Q: The target is the cell division protein DivIVA from Paenibacillaceae, possibly a single domain of it: MSSRKHFTLAEARRVLPIVTEELIRLQKLQKEFHQKLLLLRTLNADERFKLECNLEFLNIQAKLHARNITSQGALLKDVDLGLVDFPSSLDGEEILLCWKLGEKDIEYYHGLQEGFRGRKKIKPD

The starting design is a 94-residue minibinder: RRLSREEQRERAAERRREEMDPEVARRELREQLERYLRTVRRARRRPGISEEDREVYEALEEAAEEILESLPGFGPPDASLDPILAAGERVARR

Folding the sequences together gives this model.
């Protein structure tokens, strides 16, 4: 039976560069996809079909990059906002280490039922 | 405090999606790429297609084939994803 990856803070920090790179690429693909989708309604049938093929390929690339994040054991919570959680524990309880694209390092966590807005800073120790 | 049965089912489904078997995920992506290739090949072979359009579909076909060739077949869950990442990087540069 496969089980969910359980990160220490050090382990999560170690994979963060990979997660960052993939998330940046994923955001760029999402932006390109959205921009091209807006054009779709303005095209004739032949141009529309060609653009639809490009859109499908962007979707395939996006799935690849999203998978590269989740294969590390990370939880991709929100692509637009750049939110990623890492399953972990603190004092014997399950928590999620919480990181947002643009933050220098992983410095926050929250409980399984809480979200980004309820996150708490990890105390140095 | 126990969750309701509905809440328990919702949580189980969410965890399952987050923990999808790597082999199933690879199979689904492979199937999507194979369907995509059939679509693009049909478009490329269309009678009366312009040279410009044909070249676009050829480029898409080649890029998708590179990703498909880089995907591991069905295998152990610990199979490397490095070839898939490399293919994605090559396509992104185009």
């Amino acid at each position: 039976m496969s089980s969910r990856k359980h990160f220490t803070l050090a382990e999560a920090r170690r994979v963060l560069p990979i997660v960052t790179e993939e998330l940046i690429r994923l955001q760029k693909l999402q932006k390109e996809f959205h921009q091209k989708l807006l054009l779709l309604r303005t095209l004739n049938a032949d141009e529309r079909f060609k653009l639809e093929c490009n859109l499908e390929f962007l979707n395939i690339q996006a799935k690849l990059h999203a998978r590269n994040i989740t294969s590390q054991g990370a939880l991709l919570k929100d692509v637009d906002l750049g939110l990623v959680d890492f399953p972990s524990s603190l004092d014997g309880e399950e928590i999620l280490l919480c990181w947002k694209l643009g933050e220098k390092d992983i410095e926050y966590y929250h409980g399984l039922q809480e979200g980004f807005r309820g996150r708490k800073k990890i105390k140095p120790d | 405090r126990r969750l309701s049965r509905e809440e328990q089912r919702e949580r189980a489904a969410e965890r399952r999606r987050e923990e999808m078997d790597p082999e199933v995920a690879r199979r689904e992506l492979r199937e999507q790429l194979e369907r995509y290739l059939r679509t693009v090949r049909r478009a490329r072979r269309r009678p009366g297609i312009s040279e410009e359009d044909r070249e676009v579909y050829e480029a898409l076909e080649e890029a998708a084939e590179e990703i498909l060739e880089s995907l591991p077949g069905f295998g152990p869950p610990d199979a490397s994803l490095d070839p898939i990442l490399a293919a994605g990087e090559r396509v992104a540069r185009r």

Where do the two meet?

A: Mainly along one helical face of the target. Its Phe49, Cys53, Phe57, Ile60 and Leu64 form a hydrophobic stripe, bordered by charged residues such as Lys50, Glu56, Lys63 and Arg67. The binder covers it with helices 2, 3 and 4. Every structure and every effect on binding here comes from computer prediction, with nothing measured. Each mutant is compared with the template, meaning the best design so far, and edits always refer to binder residues.

Q: What does Ala63Leu do to the starting design?

A: It is predicted to bind more weakly, so the template stays. Ala63, in helix 3, rests against the target's Phe57, and with leucine there is no reliable model of the complex. A larger side chain probably lacks room beside that ring.

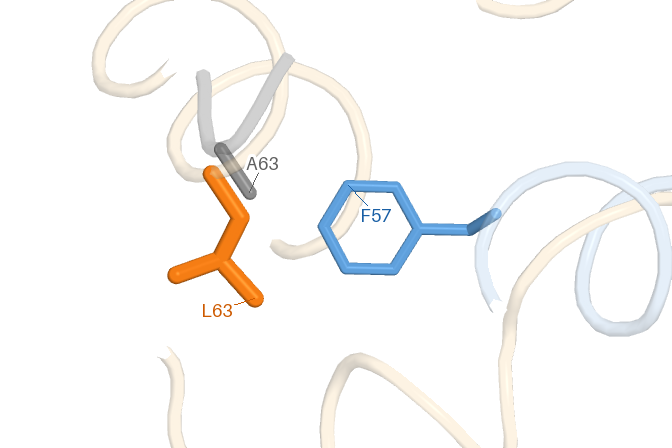
Ala63Leu beside target Phe57, with the old side chain gray, the new one orange and target residues blue. Each close-up shows one of several predicted models, with close polar atoms joined by dashes; the text follows the consensus of the predictions, so the two can differ.

Q: What about Met20Ala with Tyr36Phe?

A: The predicted effect is positive, and this becomes the template. Position 20, in helix 1, has no lasting target contact either way. In helix 2, Phe36 gives up tyrosine's hydrogen bond to the backbone of target Cys53 but still lies against that residue, Glu56, Phe57 and Ile60. Binder Leu81 also gains contact with target Leu64. A plain ring may suit this largely nonpolar patch, though neither edit is tested alone.

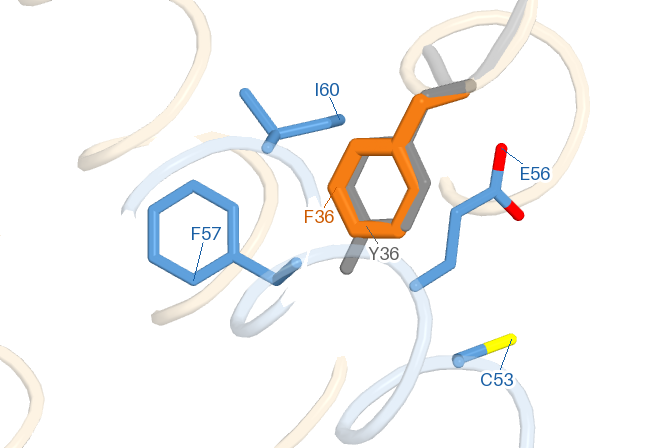
Tyr36Phe among target Cys53, Glu56, Phe57 and Ile60.

Q: And Phe36Lys, Tyr57Gln and Ala79Asn together?

A: This mutant is predicted to bind far more weakly and is dropped. It has no dependable placement on the target. Binder Phe36 covers the middle of the stripe and binder Tyr57 covers target Phe49, Lys50 and Cys53, while loop residue Ala79 only grazes target Asn68. Swapping both rings for polar chains is the likely cause.

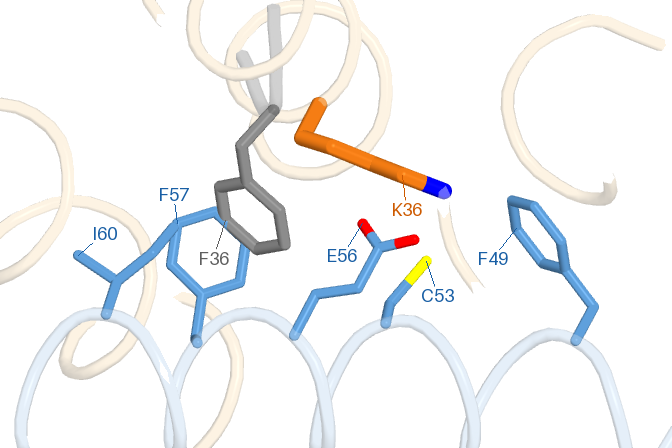
Phe36Lys with target Phe49, Cys53, Glu56, Phe57 and Ile60.

Q: How do Asp53Ser and Ala64Phe fare?

A: Their predicted effect is strongly negative, and the template stands. Both lie in helix 3, where Asp53 forms a salt bridge with target Lys50, despite the like-charged Glu47 nearby, and Ala64 brushes target Phe57. The mutant's docking is uncertain. Losing the charge pair, crowding the target's ring, or both could be responsible.

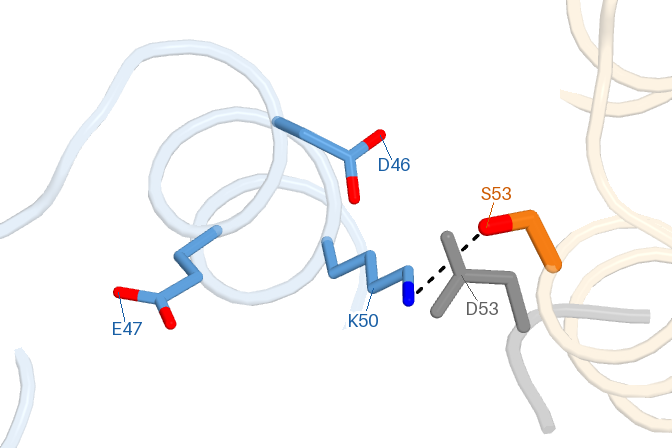
Asp53Ser near target Asp46, Glu47 and Lys50.

Q: What happens with Gln32Asp?

A: It is predicted to bind more tightly and is carried forward. This helix 2 position keeps its contact with target Ile60, while its hydrogen bond to target Lys63 becomes a salt bridge. An acid complements the lysine's positive charge, which plausibly outweighs the lost contact between binder Thr39 and target Phe49.

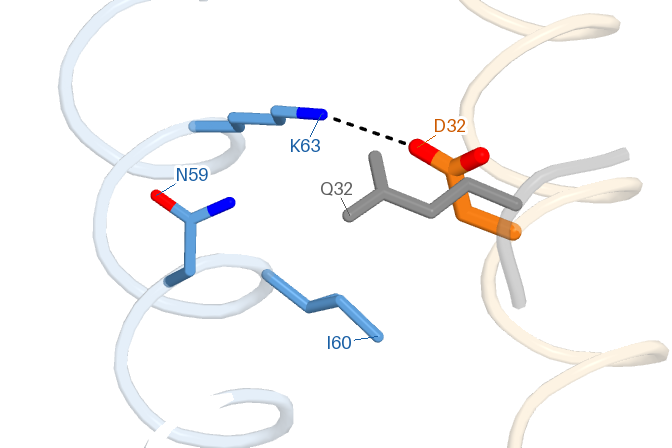
Gln32Asp with target Asn59, Ile60 and Lys63.

Q: What about Leu85Tyr and Gly88Phe?

A: Binding is predicted to be much weaker, so neither is kept. In helix 4, Leu85 leans on target Arg25 and Gly88 just reaches target Gln61. With the two rings, no convincing complex emerges, perhaps because their bulk keeps the helix from settling against the target.

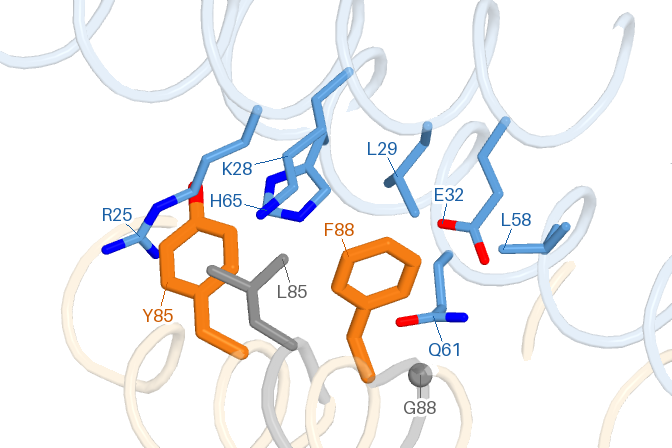
Leu85Tyr and Gly88Phe laid onto the earlier design's pose, near target residues including Arg25 and Gln61.

Q: And Arg11Ala, Arg17Trp and Leu71Gln?

A: Predicted binding is about unchanged, and the template stays. Position 11 has no regular target contact before or after. Trp17, in helix 1, newly meets target Arg4 and Leu75, while Gln71, in helix 3, loses leucine's faint touch on target Leu64. The binder also shifts, and the added contacts bring no net gain.

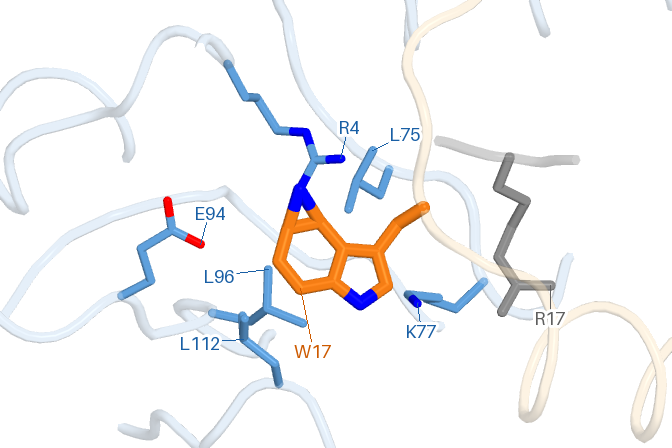
Arg17Trp near target residues including Arg4 and Leu75, with the old binder laid onto the new pose.

Q: What comes of Ala25Val, Leu29Ile and Leu60Gly?

A: The predicted effect is sharply negative, and the mutant, which has no trustworthy docked model, is set aside. In the template's helix 2, Ala25 contacts target Arg67, and Leu29 contacts target Lys63 and Leu64. In helix 3, Leu60 meets target Phe57. Glycine removes that side chain and tends to destabilize helices, making it a likely culprit, though the two β-branched replacements may also fit poorly.

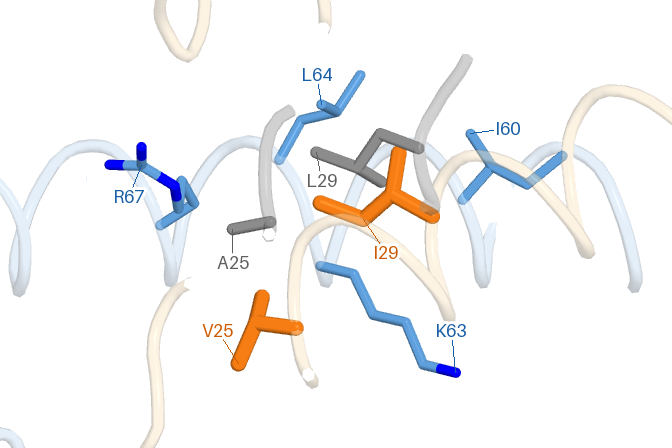
Leu29Ile and Ala25Val with target Ile60, Lys63, Leu64 and Arg67.

Q: How about Ala43Ile, Val56Glu and Gly75Gln?

A: They are predicted to weaken binding and are not retained. Ile43, in helix 2, presses on target Phe49, which alanine only skims. Glu56, in helix 3, adds a salt bridge to valine's contact with target Lys50, and loop position 75 stays clear of the target. However, the binder moves: its Asp53 no longer nestles against target Lys50, and its Tyr57 leaves target Phe49. The new contacts may simply displace existing ones.

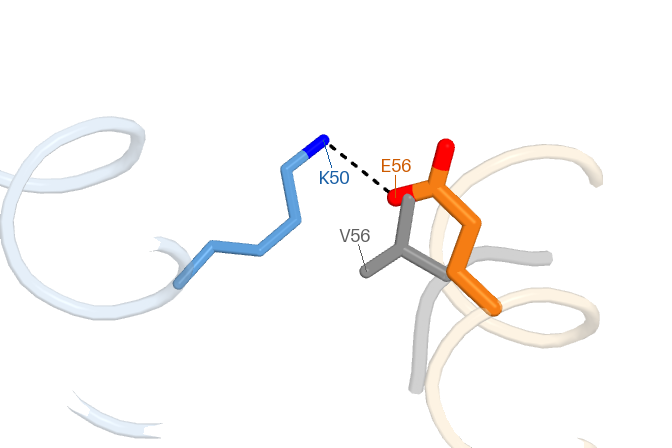
Val56Glu beside target Lys50.

Q: What do Ala25Gln, Ala43Tyr and Leu85Ala do?

A: This mutant is predicted to bind much more weakly, leaving the template in place. Gln25 only grazes target Arg67 and Thr70, whereas alanine sits snugly on the arginine. Tyr43 reaches target Phe49, but binder Tyr57 again loses it, and Ala85 gives up leucine's contact with target Arg25. These losses may add up, but their shares cannot be separated.

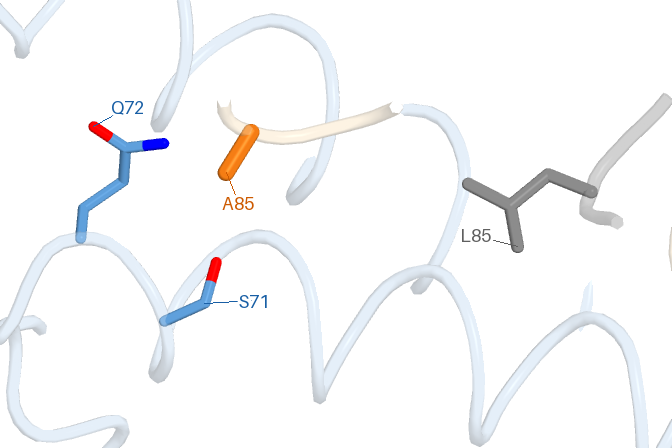
Leu85Ala with target Ser71 and Gln72, the old binder laid onto the new pose.

Q: And Ile67Val?

A: The predicted effect is strongly negative, so isoleucine stays. From helix 3, Ile67 spans target Phe57 and Leu64, while valine, one carbon shorter, reaches only Phe57. The extra carbon may fill space between the helices, although the lost contact alone hardly explains so large a drop.

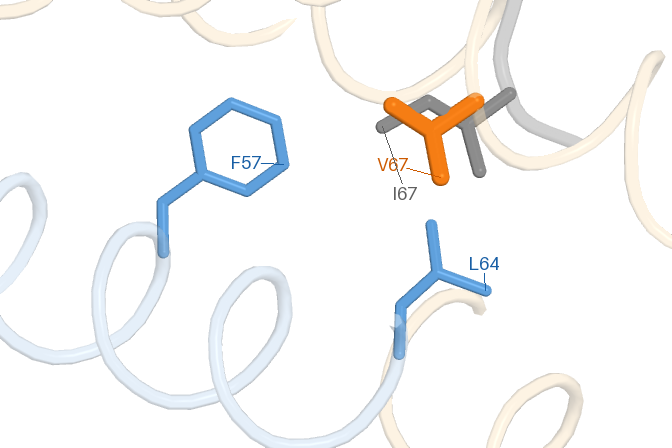
Ile67Val with target Phe57 and Leu64.

Q: What about Ala63Gly with Leu85Val?

A: The pair is predicted to bind more tightly and gives the new template. Gly63 touches target Phe57 more lightly than alanine does, Val85 loses leucine's contact with target Arg25, and the binder repositions. Thinner contacts do not explain the gain. Less bulk may permit a better seating, consistent with the setback from Ala63Leu, but neither edit can take sole credit.

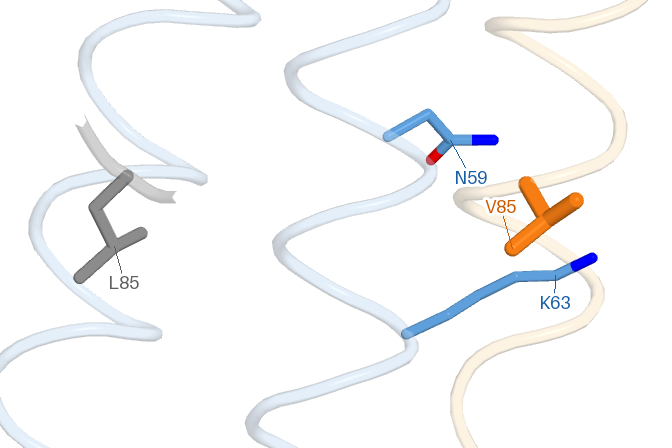
Leu85Val with target Asn59 and Lys63, the old binder laid onto the new pose.

Q: How do Tyr57Leu and Leu60Met turn out?

A: Far weaker binding is predicted, and both are discarded. The binder shifts, and its Leu57 keeps only target Cys53, losing tyrosine's reach to Phe49 and Lys50. Met60 retains target Cys53 and Asn54 but lets go of Phe57. Binder Leu81 picks up target Asn68, apparently without compensating. Both replacements are hydrophobic, which suggests that shape matters too along helix 3.

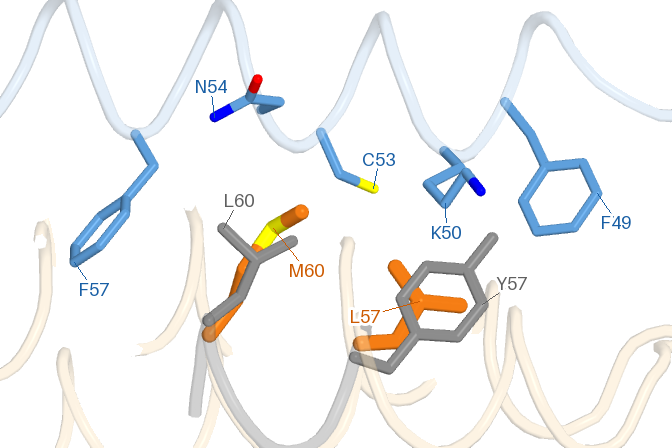
Leu60Met and Tyr57Leu with target Phe49, Lys50, Cys53, Asn54 and Phe57.

Q: And Phe36Ala, Phe74Ala and Gly75Ser?

A: Their predicted effect is heavily negative, so the template holds. No clear binding position is found. Binder Phe36 covers the stripe's center, while in the loop Phe74 lies on target Arg67 and Gly75 skims target Ser71. Removing two rings probably strips away too much buried surface.

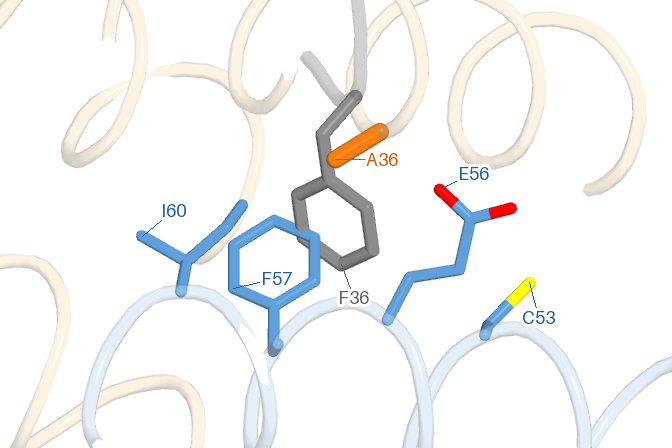
Phe36Ala among target Cys53, Glu56, Phe57 and Ile60.

Q: What happens with Gly75Ile and Gly88Leu?

A: The mutant is predicted to bind more weakly and is not adopted. The binder moves, position 75 trades a light touch on target Ser71 for one on Asn68, and position 88 has no persistent contact either way. Contacts say little here; the glycines may allow a turn or close fit that larger residues hinder.

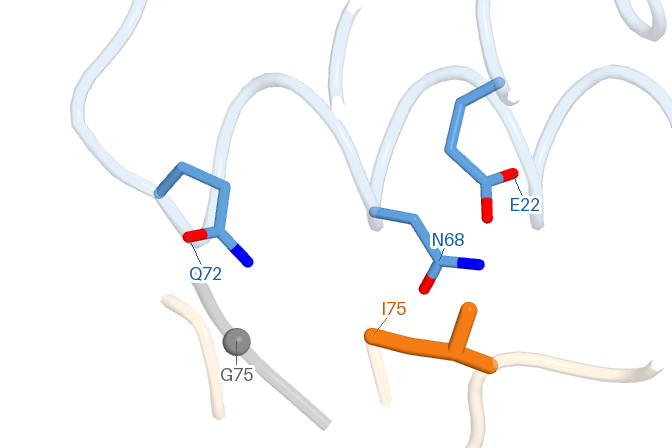
Gly75Ile near target Glu22, Asn68 and Gln72, with the old binder laid onto the new pose.

Q: What about Ala43Met and Arg94Ala?

A: The predicted effect is roughly neutral, and the template is kept. Met43 contacts target Phe49 more fully than alanine, while terminal position 94 stays unengaged. As the binder shifts, its Leu81 gains target Glu22, but its Tyr57, Leu60 and Ala64 lose target Phe49, Asn54 and Phe57, respectively. Gains and losses seem to cancel.

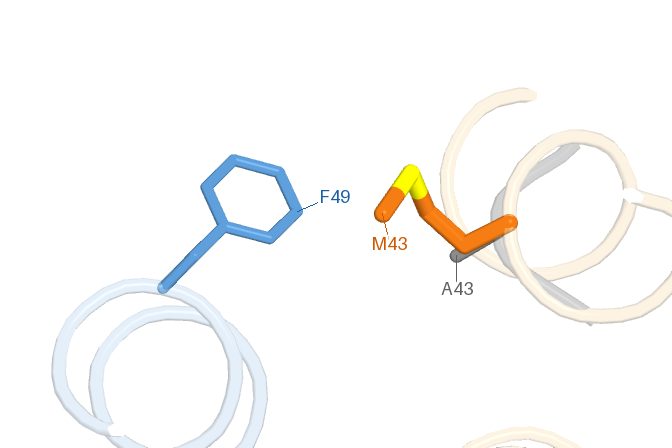
Ala43Met beside target Phe49.

Q: And Glu18Arg, Glu19Leu and Pro76Glu?

A: Tighter binding is predicted, and all three enter the template. In helix 1, Arg18 exchanges glutamate's salt bridge with target Arg4 for a backbone hydrogen bond to target Arg67. Position 19, previously unengaged, now rests its leucine on that arginine and makes a backbone hydrogen bond to target Thr70. Loop residue Glu76 newly brushes target Gln72.

In the shifted pose, binder Arg16 meets target Leu75, though near the like-charged Arg4, and binder Leu81 meets target Leu64, while binder Ala64 leaves target Phe57. Better anchoring of helix 1 is a plausible reason, but no edit is isolated.

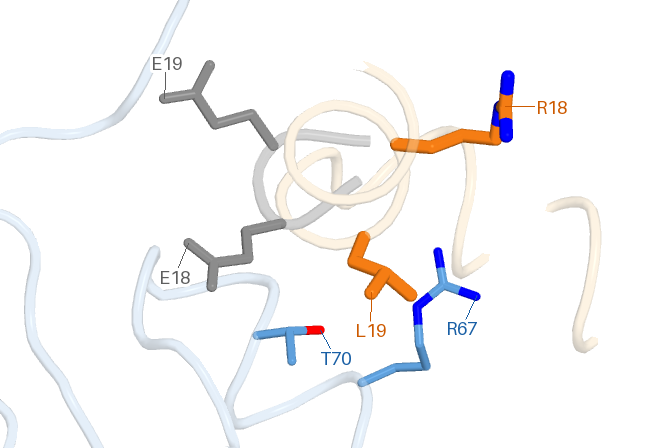
Glu19Leu and Glu18Arg with target Arg67 and Thr70, the old binder laid onto the new pose.

Q: What does Val56Lys do?

A: It is predicted to bind far more weakly, so valine stays. Val56 lies against target Lys50, which the new lysine scarcely reaches, probably because like charges repel. The binder also loses Arg18's hydrogen bond to target Arg67 and Leu81's contact with target Leu64, though Ile67 regains that leucine. Since the Val56Glu mutant also falls behind, a compact nonpolar residue may suit this spot better than either charge.

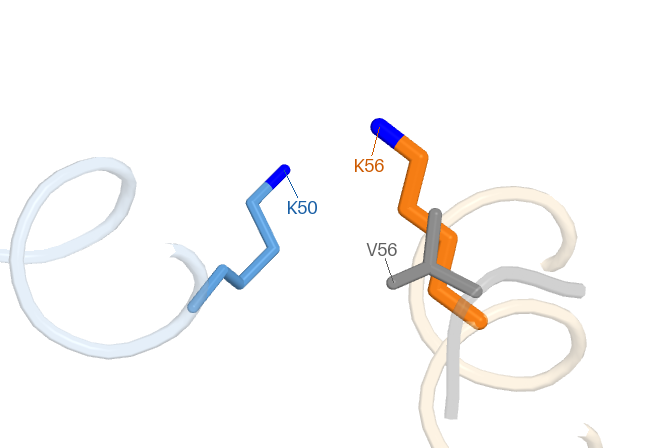
Val56Lys beside target Lys50.

Q: Which design is best overall?

A: The template carrying Glu18Arg, Glu19Leu, Met20Ala, Gln32Asp, Tyr36Phe, Ala63Gly, Pro76Glu and Leu85Val. It is predicted to bind far more tightly than the start, with a confidently modelled interface. Its sequence is: RRLSREEQRERAAERRRRLADPEVARRELREDLERFLRTVRRARRRPGISEEDREVYEALEEGAEEILESLPGFGEPDASLDPIVAAGERVARR

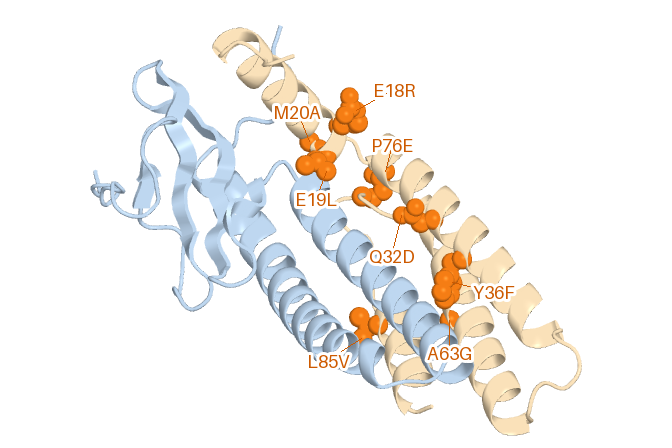
The final complex, with the target pale blue, the binder pale orange and side chains that differ from the start as orange spheres.

Q: So what does this target want from a binder?

A: The predictions favor closely fitted hydrophobic cover for its stripe: aromatic rings at binder positions 36 and 57, leucine at 60 and isoleucine at 67, with Leu29, Phe74 and Leu81 around target Leu64. At the edges, they favor acids at binder positions 32 and 53 facing target Lys63 and Lys50, with valine at 56. Binder Arg18 and Leu19 near target Arg67 also feature in the best design.

They disfavor extra bulk at binder position 63, shortening Ile67 and placing lysine opposite target Lys50. Less certainly, because the edits come in groups, they disfavor removing the rings, replacing Gly75 or Gly88 and enlarging Ala25 or Ala64. Mutants with larger residues at 43 show no predicted gain, so a new contact is worth judging by what it displaces.